A nanobody against a bacterial antibiotic biosynthesis monooxygenase

A tryptophan lies on a beta strand of this bacterial antibiotic biosynthesis monooxygenase, at a site it shares with a tyrosine, two arginines and a scattering of acidic side chains. The binder is a 115-residue nanobody. Nothing here was measured: the structures and the effects on binding all come from prediction.

Target sequence: MTGAAPARFYLSGRLLCASSDEAEIVARHLTEHICLSRAESGCLSFEVTQEGDPLVWRVEECFTDRAAFELHQTRARASDWGRATSAIARVYESWEAQAEDPGAEISG

Starting nanobody: EVQLVESGGGLVQAGESLRLSCAASGSDISNYQVGWYRQPPGKQREGVAAILFSGIRIYAESVKGRFAISKANAKNTVYLQMNSLRPEDTAVYYCKVSDSLGDYWGQGTQVTVSS

Backbone model:
């Protein structure tokens, strides 16, 4: 079959705190946010990591499709996380993309 | 501060291959997200392939199976192997590196695929 595998939805980027107070807010709410996000049936991976600059958090998320991501956005926006971090700057990009299959298609 | 220089573009026939290189200087790119993007004539820049922070490699549907992104950390260089090129792959190709401070873009390299 020549049909393409379903594209997944990837989001990556940075959460950019303007101050140590904002970084404290992120740190206070992050564990629950990650836990709830990973519990969503459409969430395939969810990683948020503080960089060497303590004001910068690296974000990488993967969802089964755009609809799953939109459900996540709705829940997250209404959560304690969403309310507490709403003012914190975000620089993200998203992709509808396919991950590399081990070895199968590179041999061309 | 990271500086990026793309090379390897050119004029080729449909079905041929090219390998793009993106040499980085000013910082070690081993731990950063890297990617290739392209801007076709008269269109918005679009993502082609990326190596995410986790190391997973992702591809736009239109290039999956034909293009391969890789990174040679010892040479501080990102590559895009482009096989089975089509006229619709004609674009200026840019590399991007995303570190903790920001996004850095190369100047672009032209790829033109004629039928």
């Amino acid at each position: 079959m020549t049909g393409a595998a379903p594209a997944r939805f990837y989001l990556s980027g940075r959460l950019l705190c303007a101050s140590s107070d904002e970084a404290e807010i992120v740190a206070r709410h992050l564990t629950e946010h990650i836990c709830l996000s990973r519990a969503e049936s459409g969430c395939l991976s969810f990683e948020v990591t503080q960089e060497g600059d303590p004001l910068v958090w690296r974000v990488e998320e993967c969802f089964t499709d755009r609809a799953a991501f939109e459900l996540h956005q709705t829940r997250a926006r209404a959560s304690d996380w969403g309310r507490a971090t709403s003012a914190i700057a975000r620089v993200y990009e998203s992709w509808e993309a396919q991950a590399e299959d081990p070895g199968a298609e590179i041999s061309g | 501060e990271v500086q990026l220089v793309e090379s390897g573009g050119g004029l080729v026939q449909a079905g041929e291959s090219l390998r793009l290189s993106c040499a980085a200087s000013g910082s070690d790119i081993s731990n950063y997200q890297v990617g290739w993007y392209r801007q076709p004539p008269g269109k918005q820049r679009e993502g082609v392939a990326a190596i995410l922070f986790s190391g997973i490699r992702i591809y736009a549907e239109s290039v999956k199976g034909r293009f391969a992104i890789s990174k040679a950390n010892a040479k501080n260089t990102v590559y895009l192997q482009m096989n089975s090129l089509r006229p619709e792959d004609t674009a200026v190709y840019y590399c991007k590196v995303s570190d903790s401070l920001g996004d850095y873009w190369g100047q672009g390299t032209q790829v033109t695929v004629s039928s």

Numbering runs sequentially along each chain and follows no antibody scheme. In the starting model, CDR2 makes much of the interface. Its Ile58 rests against target Tyr10, Trp95, Ala97 and Ala99, its Phe53 and Ser54 hydrogen bond to target Glu60, and its Arg57 and Tyr59 pair through their backbones with target Glu100 and Gln98. CDR3 contributes salt bridges, from Lys96 to target Glu93 and from Asp103 to target Arg14. Each mutant is compared with the template, the best design so far, which at first is this starting sequence.

S100D, in CDR3, leaves predicted affinity about where it was. The serine lies against target Glu51, and the aspartate brings a like charge close to that residue. One might expect a penalty, but the position seems to accommodate a short polar side chain even when it is acidic. The template keeps its serine.

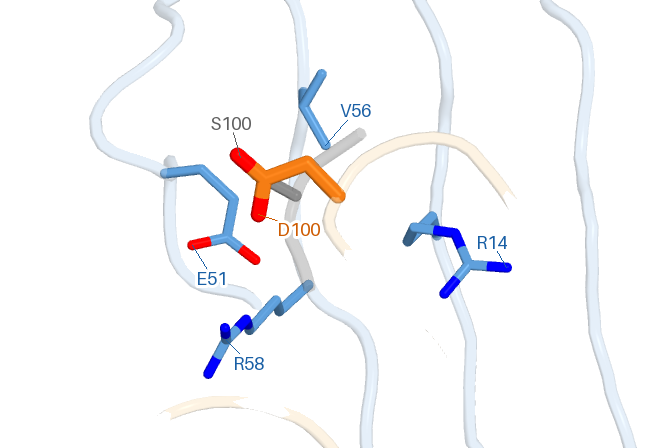
S100D is shown with the old side chain in gray, the new one in orange, and target Arg14, Glu51, Val56 and Arg58 in blue. The close-ups each come from a single predicted structure, whose polar contacts are dashed; only those that persist from model to model count as bonds in the text.

With F53S, in CDR2, predicted affinity decreases sharply. The phenylalanine lies against target Arg58 while the backbone bonds to target Glu60. Serine keeps that bond and adds another to Glu60, but gives up the arginine contact. A broad ring against the arginine is apparently worth more than the extra hydrogen bond.

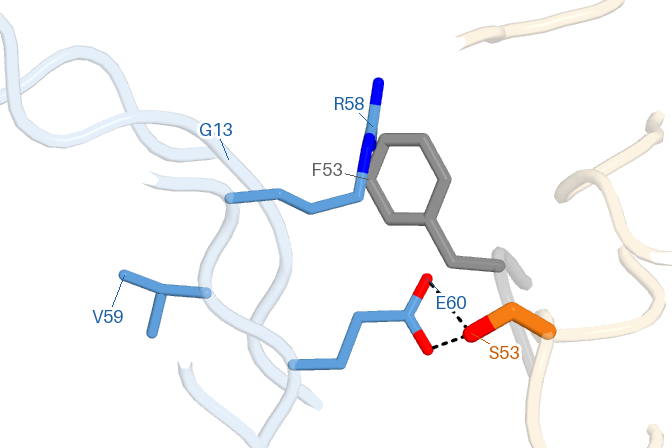
F53S is shown with target Gly13, Arg58, Val59 and Glu60.

Next door, S54R comes out far behind in the prediction. The serine holds target Glu60 through both backbone and side chain. Arginine might look like a natural partner for a glutamate, yet it loses both bonds and lies against target Glu47 instead, while binder Phe53 gains contact with Glu60. The close fit of a small hydroxyl probably matters more here than complementary charge.

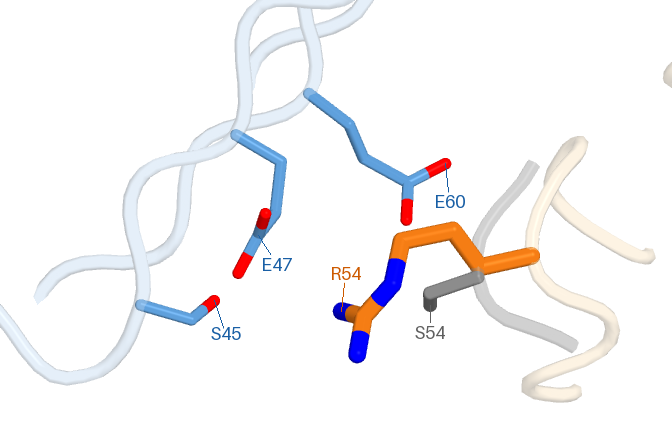
S54R is shown with target Ser45, Glu47 and Glu60.

I56R is predicted to weaken binding greatly. This CDR2 isoleucine makes a nonpolar contact with target Ala99, for which a long, charged side chain may be a poor replacement. The mutant cannot be placed reliably on the target, so there are no new contacts against which to test that idea.

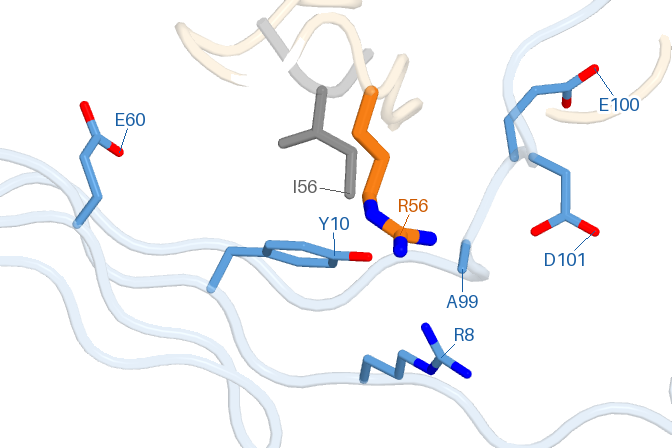
I56R is shown with target Arg8, Tyr10, Glu60, Ala99, Glu100 and Asp101.

Back in CDR3, S100W is much inferior by the score. The serine's contact with target Glu51 gives way to an uncertain binding arrangement. Since aspartate is tolerated here, the bulk of the indole is a plausible culprit.

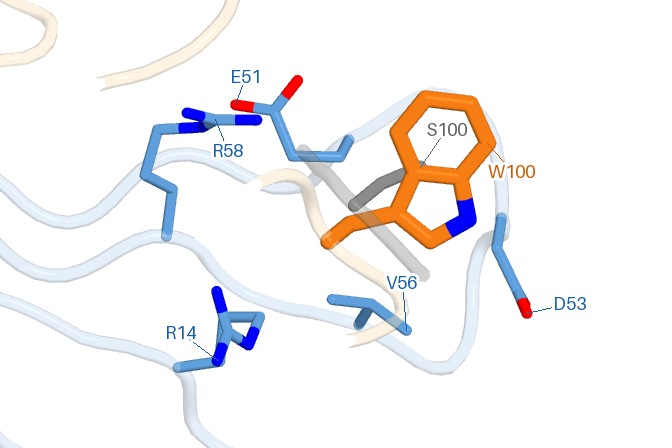
S100W is shown with target Arg14, Glu51, Asp53, Val56 and Arg58.

S100G is predicted to diminish binding, though less severely. Glycine loses the contact with target Glu51 and only grazes target Arg14, Leu16 and Val91. Removing the side chain may also loosen the loop. Taken together, the substitutions here suggest a preference for something small and polar.

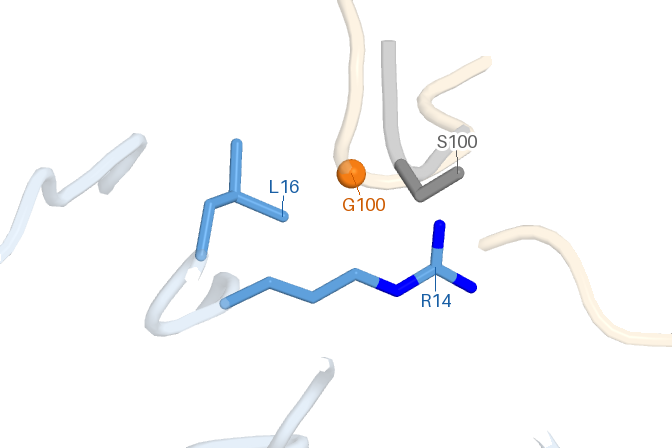
S100G is shown near target Arg14 and Leu16, with the old binder superposed on the new pose.

For L101F, also in CDR3, predicted affinity decreases steeply. The leucine has no consistent contact with the target, and with phenylalanine the placement of the nanobody becomes unreliable. No specific lost contact accounts for the result.

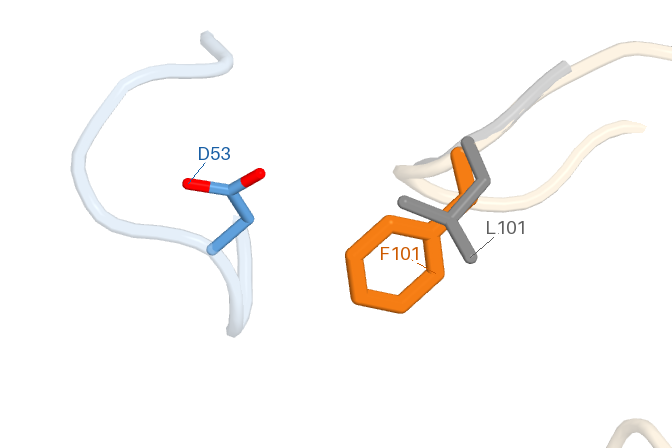
L101F is shown with target Asp53.

F53T comes out well behind the template in the prediction. Like serine, threonine makes backbone and side-chain hydrogen bonds to target Glu60 and leaves target Arg58 behind. Binder Leu52 also loses its contact with Glu60, and binder Tyr59 its hydrogen bond to target Glu100. The added methyl group seems no substitute for a ring.

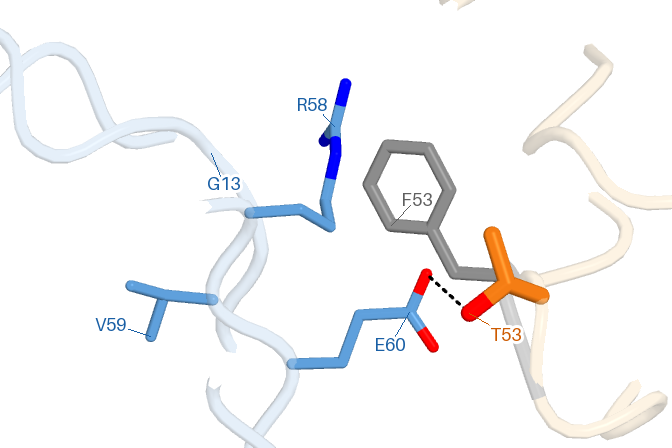
F53T is shown with target Gly13, Arg58, Val59 and Glu60.

Y59S, in CDR2, makes no appreciable difference to predicted binding. Serine preserves the backbone pairing with target Gln98 but loses the tyrosine's hydrogen bond and packing with target Glu100, and the salt bridge from binder Arg57 to Glu100 goes too. In exchange, binder Ile58 touches Gln98 and binder Glu61 hydrogen bonds to it, which may offset the losses. The starting sequence remains the template.

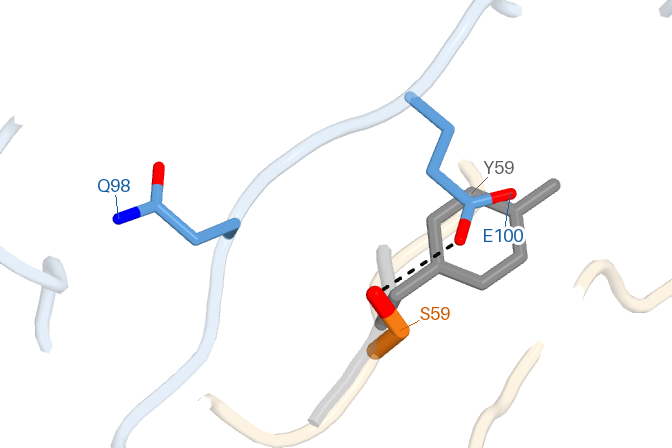
Y59S is shown with target Gln98 and Glu100.

F53W is predicted to strengthen binding. Tryptophan keeps both of the phenylalanine's interactions, the contact with target Arg58 and the backbone bond to target Glu60. The partners are the same, so the gain presumably comes from the larger ring, which offers more surface and is well suited to lying against an arginine. This mutant becomes the template.

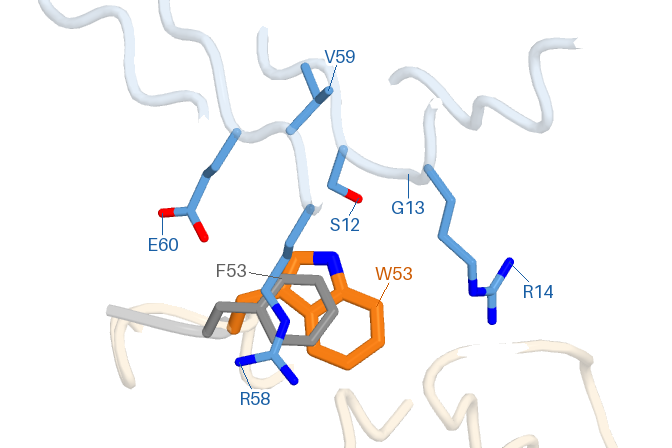
F53W is shown with target Ser12, Gly13, Arg14, Arg58, Val59 and Glu60.

On the Trp53 template, S54N is predicted to diminish binding substantially. Asparagine can form hydrogen bonds, but here it merely brushes target Glu60, and both of the serine's bonds disappear. Binder Trp53 gains contact with Glu60, while binder Leu52 loses it and binder Ile56 parts from target Ala99. Even a modest increase in size appears to disturb this turn.

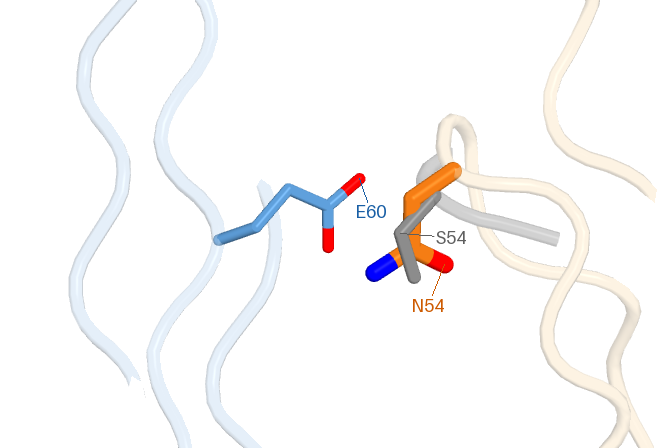
S54N is shown with target Glu60.

S54H is far inferior by the score. In place of the serine's paired bonds to target Glu60, the model offers no dependable arrangement of the complex. Arginine, asparagine and histidine can all donate hydrogen bonds, so their common problem is probably size and geometry.

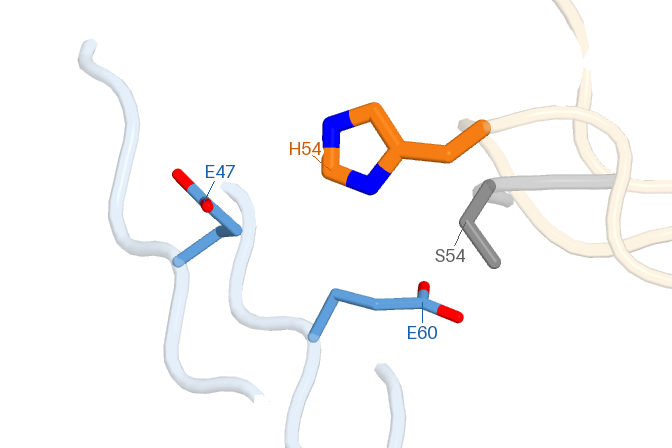
S54H is shown with target Glu47 and Glu60.

With W53E, predicted affinity decreases heavily. Glutamate could in principle pair with target Arg58, where the indole lay, but the mutant settles into no well-defined position. It removes the aromatic surface and brings negative charge near target Glu60, and either could contribute.

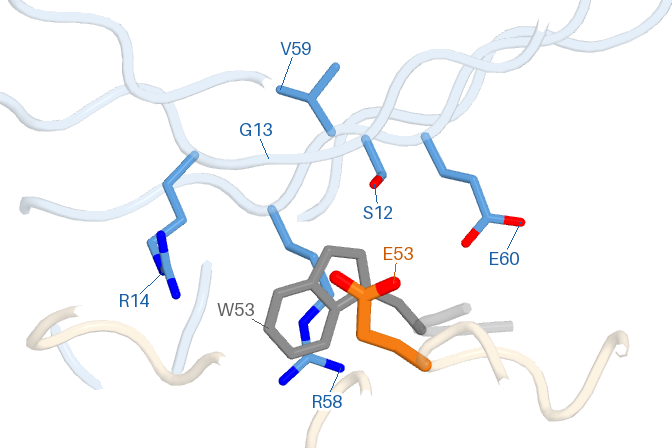
W53E is shown with target Ser12, Gly13, Arg14, Arg58, Val59 and Glu60, with the mutant superposed on the template's pose.

R57E, in CDR2, comes out behind in the prediction. The arginine engages target Glu100 through backbone pairing, packing and a salt bridge. Glutamate replaces all this with a close approach of like charges, and binder Tyr59 loses its hydrogen bond to Glu100. Y59S shed the salt bridge without a net cost, so repulsion or the lost backbone pairing may be the larger problem.

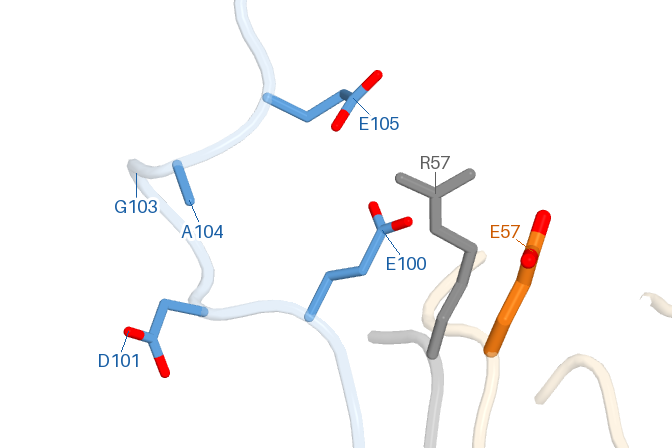
R57E is shown with target Glu100, Asp101, Gly103, Ala104 and Glu105.

I58T is predicted to weaken binding markedly. The isoleucine sits on the hydrophobic patch formed by target Tyr10, Trp95, Ala97 and Ala99, and with threonine the model cannot dock the nanobody convincingly. Threonine retains the branching but is shorter and polar, so it likely covers the patch poorly.

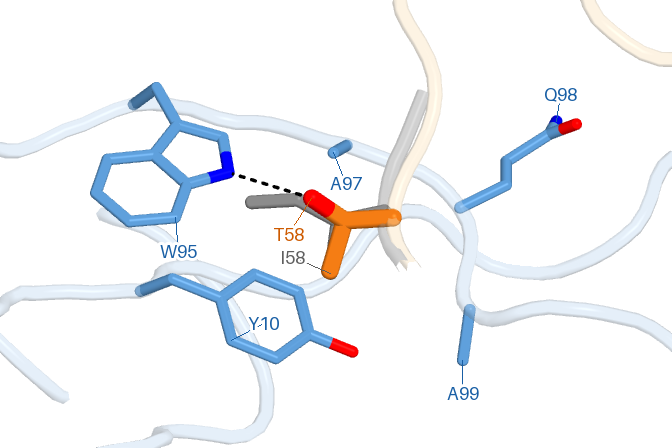
I58T is shown with target Tyr10, Trp95, Ala97, Gln98 and Ala99.

I58G also falls far behind in the prediction, again with an ill-defined complex. Glycine has no side chain to offer the same patch, and it may make the strand more flexible. Both substitutions point to the isoleucine as a hydrophobic anchor.

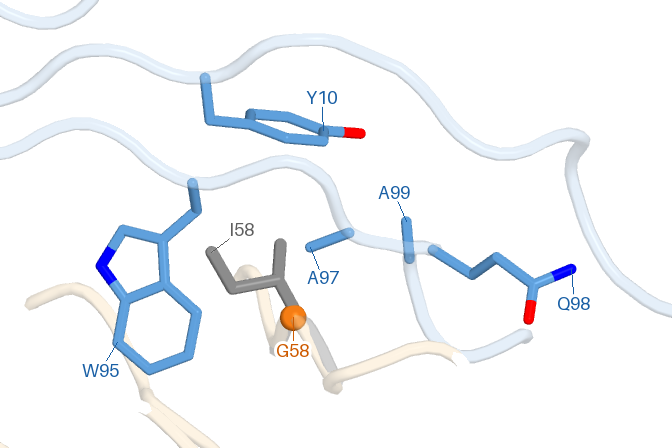
I58G is shown with target Tyr10, Trp95, Ala97, Gln98 and Ala99, with the mutant superposed on the template's pose.

L101Y is predicted to boost binding. In the Trp53 template, the leucine has only glancing contact with target Arg14, Asp53 and Val56. Tyrosine lies against Asp53 and Val56 and hydrogen bonds to Asp53. The contrast with phenylalanine suggests that the hydroxyl makes a ring worthwhile beside this aspartate, although the two were tried on different templates. The substitution is carried forward.

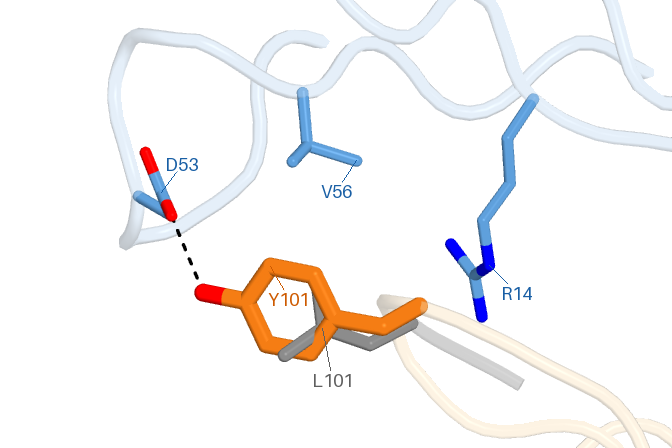
L101Y is shown with target Arg14, Asp53 and Val56.

The best design overall is F53W/L101Y, which comes out ahead of the starting nanobody in the prediction and has a confidently modelled interface. In this complex, binder Trp53 spreads across target Ser12, Gly13, Arg14 and Arg58, and binder Ser100 hydrogen bonds to target Glu51.

Final nanobody: EVQLVESGGGLVQAGESLRLSCAASGSDISNYQVGWYRQPPGKQREGVAAILWSGIRIYAESVKGRFAISKANAKNTVYLQMNSLRPEDTAVYYCKVSDSYGDYWGQGTQVTVSS

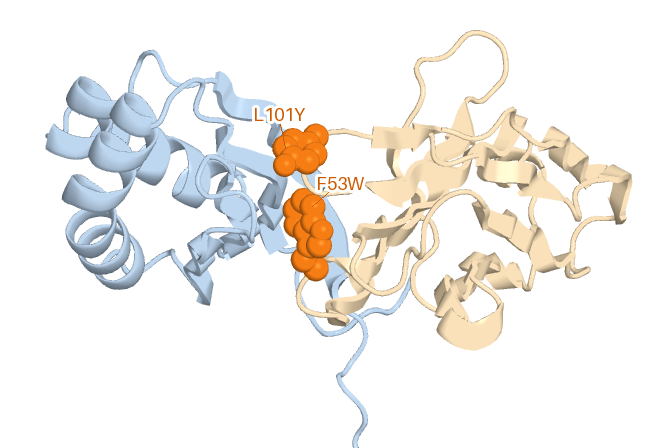
The final complex is shown with the target in pale blue, the binder in pale orange, and the side chains changed by F53W/L101Y as orange spheres.

For this target, the predictions favor an interface carried by CDR2: a hydrophobic isoleucine at binder position 58 on the patch around target Tyr10 and Trp95, a large aromatic at binder 53 against target Arg58, and a serine at binder 54 bonded to target Glu60. They prefer isoleucine to arginine at binder 56 and arginine to glutamate at binder 57, while binder 59 accepts serine as well as tyrosine, with its backbone still paired to target Gln98. In CDR3, they favor a small polar residue at 100 and a tyrosine at 101 that reaches target Asp53. The things to avoid are smaller or polar replacements at binder 58, small polar or acidic residues at 53, larger side chains at 54, tryptophan or glycine at 100, and probably a ring without a hydroxyl at 101.